User: The target is an antirestriction protein: MERYDLSEARIYVGTYAKYNEGSLRGKWIDLSECYDQDEFMEVCHELHQDEEEPELMFQDWENIPEELIDEGHLDSNFFELRDELENLDGMNVSAFWIWVENTGKDLTESVYYLMRQFNSAFVGRYVNKEEFAREIVSMEHELSEFAERYFDYDKYADELFDEGYWFESGYVFRDE

The starting nanobody, numbered sequentially along its chain, is: EVQLVESGGGLVQAGGSLRLSCVASGITISSRIMAWYRQPPGNERDWVATITKRREYYADSVKGRFTVSRDNAKNTLYLQMNSLEPEDTATYYCWDEEYDIWGQGTLVTVSS

This is the structural model for those sequences.
């Protein structure tokens, strides 16, 4: 988990009316307790049920990507992304965040499209570039025992990562 | 256990400045939602300023004149009060949102 643990996300929810009347009366809401955006909004309105039409003011938050939230809005993509990442194992979740950071993906776009792109790009985890090159050779090429003894895996790894692949923190991705 | 202790109040002439301090013990103040309130003589306790992890919020009556801040190394919340007016006369309290606890207060008197 490089930057965000969406299962730990929470928002401090107040209202503009209470802020303008000289009170910052809000509460932390754990998003793990909300199935979707509609339930989150219901919890917020119940919290401020003393107002007929509360205008919500998100005054602080944790573990939410900054492009999915501001003072007045939580993008429903948060919930879709949270649900998709819960279906991945922990190693793949770390790879996802590295991929997003290195490729500059817009988290407000379709979560389905984002996950499809990630699954197409992510190859796996390797100790180093040479280990990846060794696997590629073993799976896609037939080297005689003599040829393997003299094969330059480091040079081949350099060529793979010059064109077609990139490597970050032990994770290998295809260029897209 | 968890305690908040305000200090720095006193008598000051209109137009003057004071800095209030709130020293916390039993908690670490970094990234917490904390606030300053004040209670004018014979009146209800009014919100003054709040600090969150992300920003500061101010009541309209003090905006531009007061600044809330914290020093994590000293575990202390501050309220810098400039351009003080007689209407700022009150007992000032610091407050922690999570524990819903208050300090004992520090009196600020602004003379005309």
């Amino acid at each position: 988990m490089e930057r965000y643990d969406l299962s730990e996300a929470r928002i401090y929810v107040g209202t503009y009316a209470k802020y303008n009347e000289g009170s910052l009366r809000g509460k932390w809401i754990d998003l793990s307790e909300c199935y979707d955006q509609d339930e989150f909004m219901e919890v917020c309105h119940e919290l401020h049920q003393d107002e007929e039409e509360p205008e919500l003011m998100f005054q602080d938050w944790e573990n939410i990507p900054e492009e999915l939230i501001d003072e007045g809005h939580l993008d429903s993509n948060f919930f879709e992304l949270r649900d998709e990442l819960e279906n991945l194992d922990g190693m793949n979740v770390s790879a996802f965040w590295i991929w997003v950071e290195n490729t500059g993906k817009d988290l407000t776009e379709s979560v389905y499209y984002l996950m499809r792109q990630f699954n197409s790009a992510f190859v796996g985890r390797y100790v180093n570039k040479e280990e990846f090159a060794r696997e590629i050779v073993s799976m896609e090429h037939e080297l005689s025992e003599f040829a393997e003894r003299y094969f330059d895996y480091d040079k081949y790894a350099d060529e793979l990562f010059d064109e077609g692949y990139w490597f970050e923190s032990g994770y290998v991705f295809r260029d897209e | 256990e968890v305690q908040l202790v305000e200090s720095g109040g006193g008598l000051v002439q209109a137009g003057g400045s004071l800095r209030l301090s709130c020293v916390a013990s039993g908690i670490t103040i970094s990234s917490r939602i904390m606030a300053w309130y004040r209670q004018p003589p014979g009146n209800e306790r009014d919100w003054v300023a709040t600090i969150t992890k992300r920003r500061e919020y101010y009541a309209d009556s003090v905006k531009g004149r007061f600044t809330v801040s914290r020093d994590n190394a000293k575990n202390t919340l501050y309220l810098q009060m400039n351009s003080l007016e007689p209407e700022d006369t009150a007992t000032y309290y610091c407050w922690d949102e999570e524990y819903d606890i208050w300090g004992q207060g520090t009196l600020v008197t602004v003379s005309s």

Reply: All structures and changes in binding discussed here are computed predictions, unconfirmed by measurement.

User: In the binder's CDR3, E97 rests against target Y12. What does E97->I do?

Reply: The mutant ranks worse than the starting design. The model cannot place it reliably, so there are no new contacts to explain why a hydrophobic side chain fares poorly beside this aromatic ring.

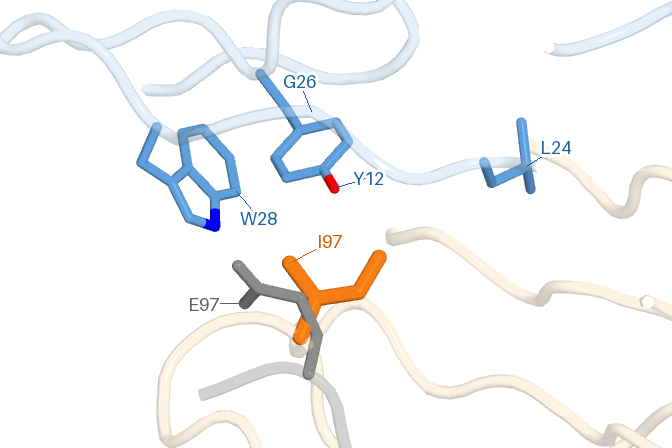
E97->I near target Y12 and W28, with the old side chain gray, the new one orange and target residues blue. Here and below, any dashes link polar atoms that lie close in one sampled model; only those that persist from model to model count as bonds in the text.

User: Binder T52, in CDR2, touches target D60. What about T52->N?

Reply: Predicted affinity falls, and the binding geometry is uncertain. Asparagine is also polar, but the site may need threonine's compact, branched shape.

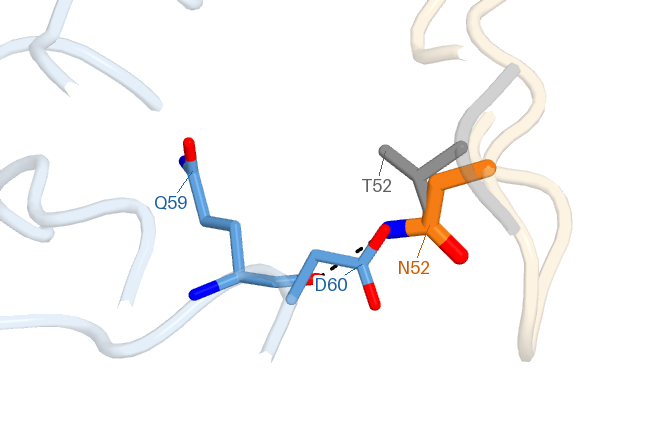
T52->N beside target Q59 and D60.

User: In CDR1, I33 lies against target Y12 and W28. How does I33->V fare?

Reply: The predicted effect is negative. No dependable complex emerges, but valine is one carbon smaller and may cover those two rings less fully.

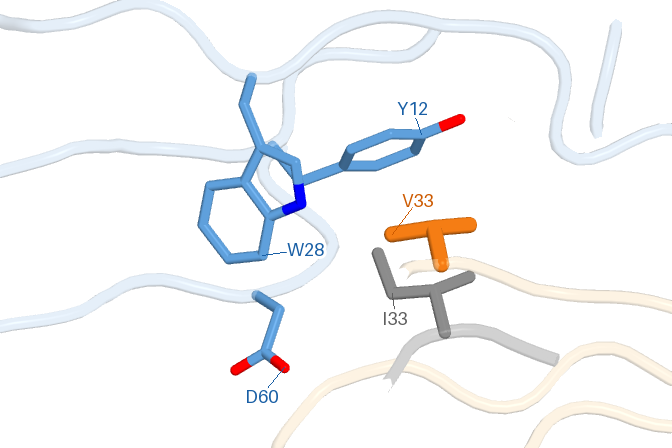
I33->V with target Y12, W28 and D60.

User: And T50->A, at a framework residue that contacts target L24?

Reply: By the model, this mutant is less likely to bind. Its placement is unresolved, though alanine may be too short to reach the leucine.

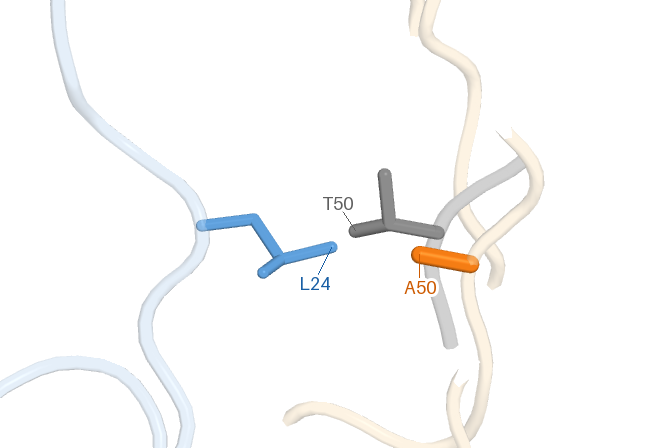
T50->A next to target L24.

User: Y57 in CDR2 meets target Y19, L24, M57 and Q59. What happens with Y57->F?

Reply: It ranks worse, leaving the start as the best design so far. There is no trustworthy structure to inspect, but the swap removes only the hydroxyl, suggesting that this group matters.

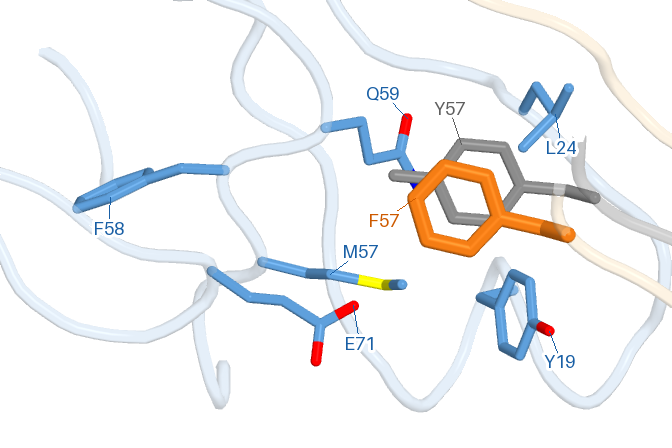
Y57->F among target Y19, L24, M57 and Q59.

User: R55 in CDR2 forms a salt bridge with target E71. What does R55->Y do?

Reply: Predicted affinity rises sharply, making this the best design so far. Tyrosine gives up the salt bridge and nestles against target Q59, W61 and E71. A broad ring covering this patch probably offers more than a flexible charge pair competing with water.

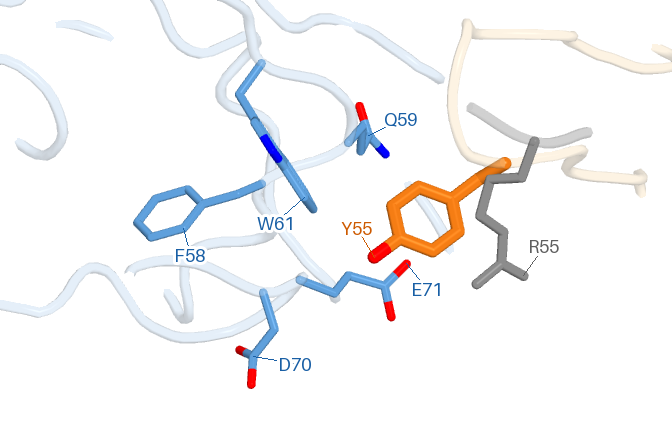
R55->Y with target Q59, W61 and E71.

User: With Y55 in place, what about K53->S? This CDR2 lysine hydrogen-bonds to target D60 through its backbone.

Reply: The predicted effect is positive, and S53 joins Y55 in the best design so far. Serine keeps the backbone bond and adds a side-chain hydrogen bond to D60, while binder R54 gains packing against the same aspartate. A short hydroxyl donor seems better placed for that carboxylate than a long lysine.

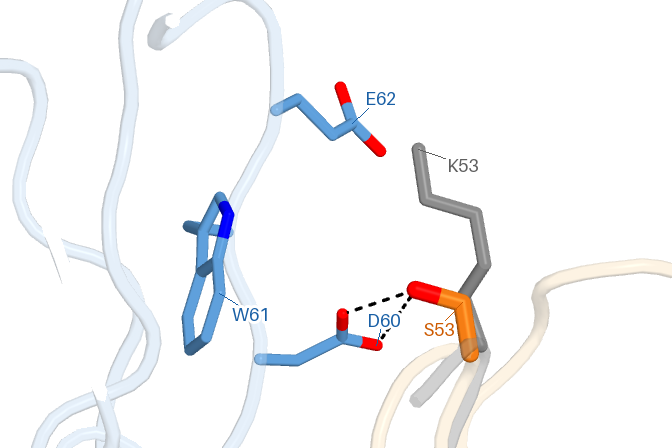
K53->S near target D60, W61 and E62.

User: Binder Y57 now contacts target Y19, M57, Q59 and E71, with a hydrogen bond to E71. How does Y57->F fare in this setting?

Reply: It ranks far worse than the best design so far. Phenylalanine still meets target Y19, M57 and Q59, but loses both the bond and the packing with E71. The hydroxyl likely anchors the ring to that glutamate.

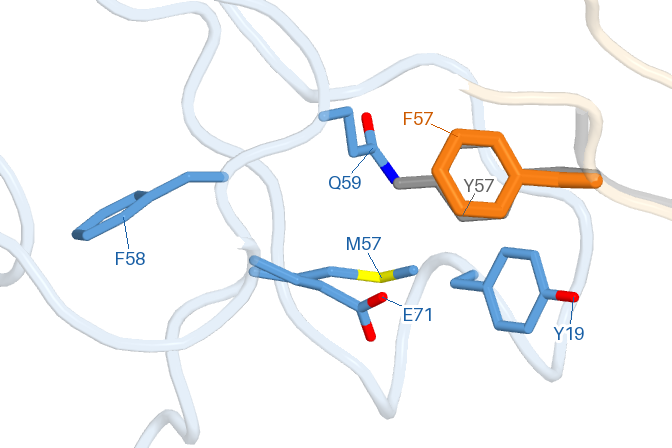
Y57->F with target Y19, M57, Q59 and E71.

User: What if Y57->K puts a positive charge where the tyrosine meets target E71?

Reply: Predicted affinity falls steeply, and the model settles on no clear arrangement. Lysine could in principle pair with glutamate, but it probably cannot replace the ring's broad contact surface.

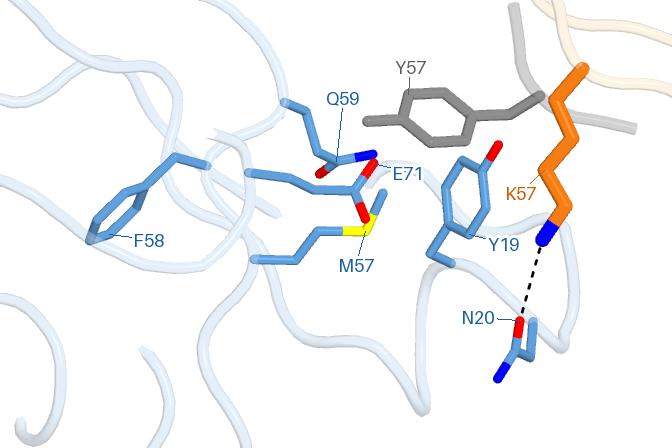
Y57->K among target Y19, M57, Q59 and E71.

User: Binder T52 now sits against target Q59 and D60 and hydrogen-bonds to the Q59 backbone. What about T52->Y?

Reply: The model makes this mutant much less likely to bind. Its contacts cannot be read reliably, but a bulky ring may not fit so close to the target's backbone.

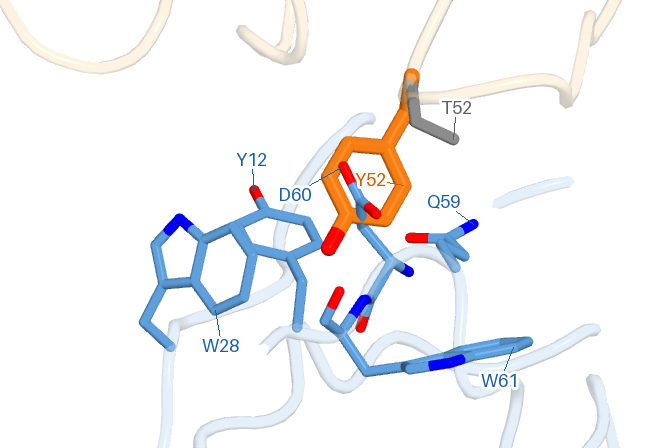
T52->Y laid onto the earlier design's pose, with target Y12, W28, Q59 and D60.

User: Back at the binder tyrosine that spans target Y19, M57, Q59 and E71, what does Y57->H do?

Reply: The predicted effect is strongly negative, with no convincing bound structure. Histidine offers a polar ring, but perhaps one too small to span that patch.

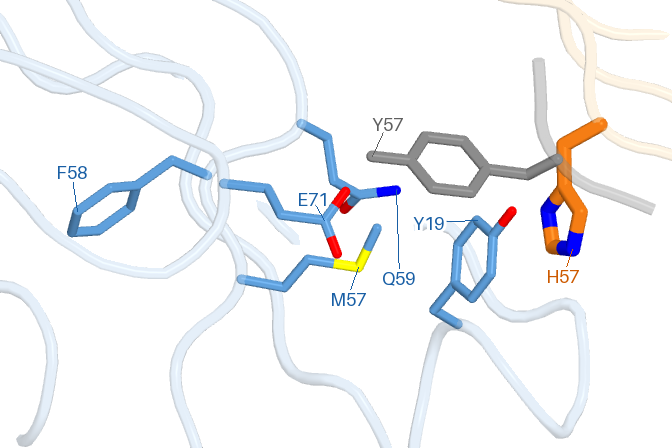
Y57->H near target Y19, M57, Q59 and E71.

User: And I33->R, where the binder's isoleucine leans on target Y12 and W28?

Reply: That mutant ranks far worse, and how it would sit is unclear. Together with the valine result, this suggests a preference for a hydrophobic side chain of about isoleucine's size.

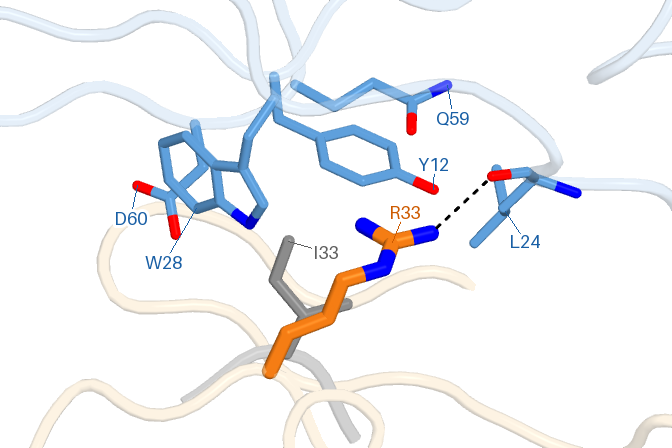
I33->R with target Y12, W28 and D60.

User: How about T52->D, replacing the threonine that bonds to target Q59 and touches D60?

Reply: Predicted affinity falls a long way, and the complex is poorly defined. Aspartate lacks the hydroxyl and may repel target D60. Since neutral asparagine and tyrosine also rank worse, the shared problem is probably losing threonine's shape and hydroxyl.

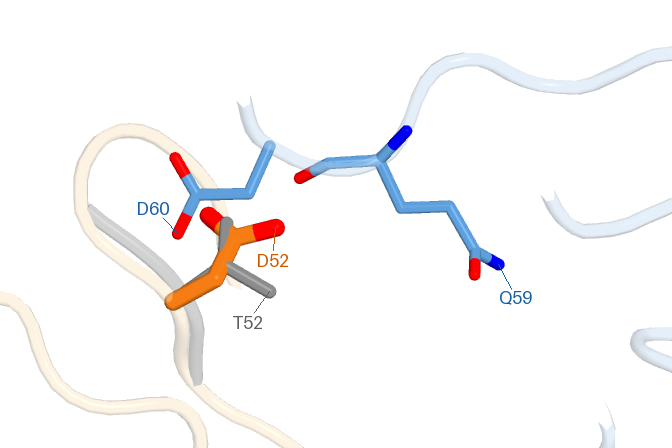
T52->D laid onto the earlier design's pose, beside target Q59 and D60.

User: R54 in CDR2 contacts target D60 and W61, forms salt bridges with D60 and E66, and hydrogen-bonds to the W61 backbone. What does R54->Q do?

Reply: It ranks better, so the best design so far now carries S53, Q54 and Y55. Glutamine stays against D60 and W61 without the salt bridges or that hydrogen bond. Elsewhere, binder E97 gains a hydrogen bond to target W28, and binder Y58 loses its backbone bond to target Y19. These contacts do not readily explain the gain, though a smaller residue may let the binder settle differently.

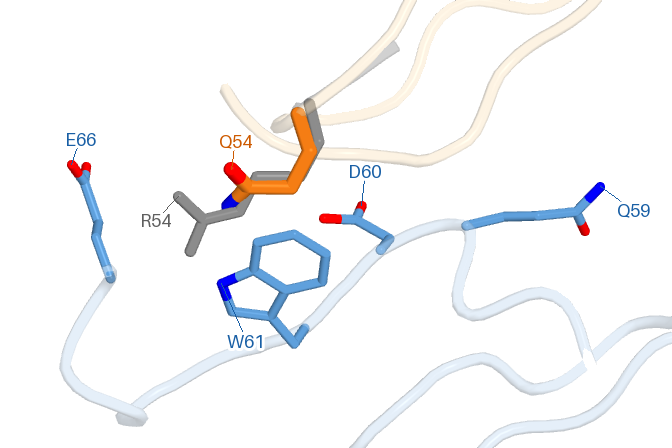
R54->Q with target D60, W61 and E66.

User: S31 in CDR1 only grazes target D60. What about S31->Q?

Reply: Predicted affinity is essentially unchanged, so S31 stays. Glutamine also just brushes D60, suggesting that this position lies at the fringe of the interface.

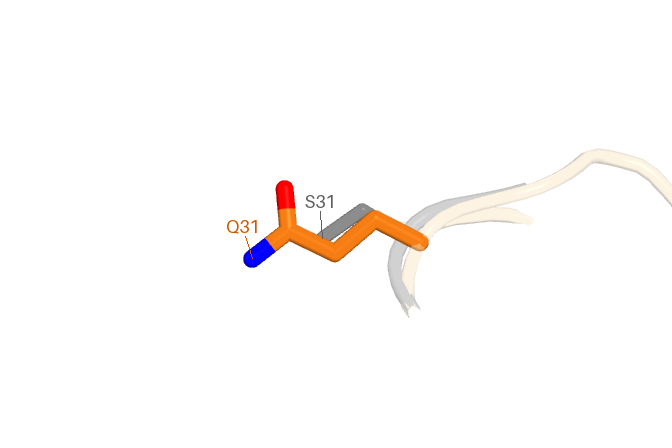
S31->Q, with no target residue close enough to be drawn.

User: With Q54 present, binder Y57 still touches target Y19, M57, Q59 and E71 and bonds to E71. How does Y57->H fare here?

Reply: It ranks far worse, and tyrosine stays. Histidine keeps the E71 hydrogen bond and the contacts with Y19 and M57, but loses packing against Q59 and E71. Binder Y58 regains its backbone bond to target Y19, while binder E97 loses its bond to target W28. Taken with phenylalanine and lysine, this implies that the position needs both a large ring and a hydrogen-bond donor.

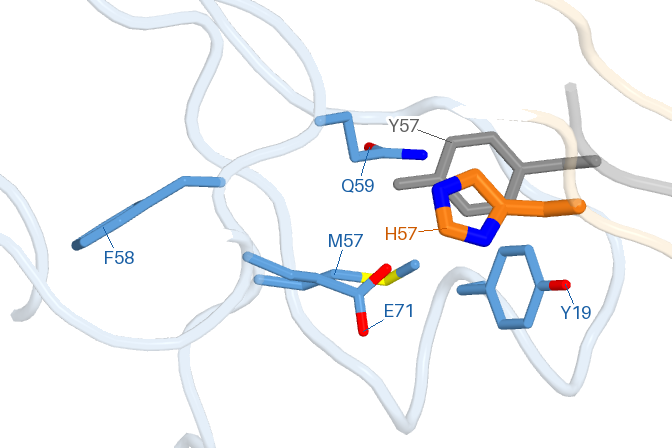
Y57->H beside target Y19, M57, Q59 and E71.

User: Which design is best overall?

Reply: The one combining K53->S, R54->Q and R55->Y: EVQLVESGGGLVQAGGSLRLSCVASGITISSRIMAWYRQPPGNERDWVATITSQYEYYADSVKGRFTVSRDNAKNTLYLQMNSLEPEDTATYYCWDEEYDIWGQGTLVTVSS

It ranks far better than the start, and its interface is predicted with moderate confidence.

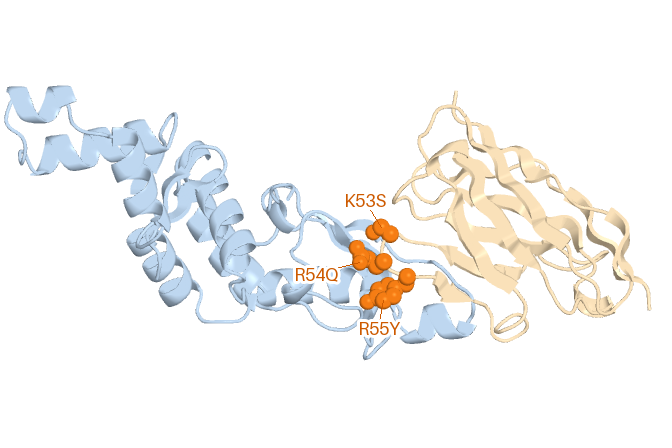
The whole final complex, with the target pale blue, the binder pale orange and side chains that differ from the start as orange spheres.

User: What does this target want from a binder?

Reply: The predictions favor a CDR2 fitted closely to the target strand around Q59, D60 and W61. That means small hydroxyl-bearing residues at binder positions 52 and 53, with threonine bonding to the target's Q59 backbone and serine to D60. They favor neutral glutamine at 54 and tyrosines at 55 and 57, both of which lie against target Q59 and hydrogen-bond to E71, Y55 to its backbone.

Around that core, binder I33 supplies hydrophobic contact with target Y12 and W28, and binder E97 touches the first and bonds to the second. Framework T50 meets target L24, while framework W47, whose importance is untested, covers target Y19, G22 and L24.

The predictions argue against shrinking binder I33 or T50, putting arginine at 33 or isoleucine at 97, and replacing T52 or Y57. They also discourage choosing positive residues simply because the target is acidic: at binder positions 53, 54 and 55, a neutral side chain ranks better than the original lysine or arginine.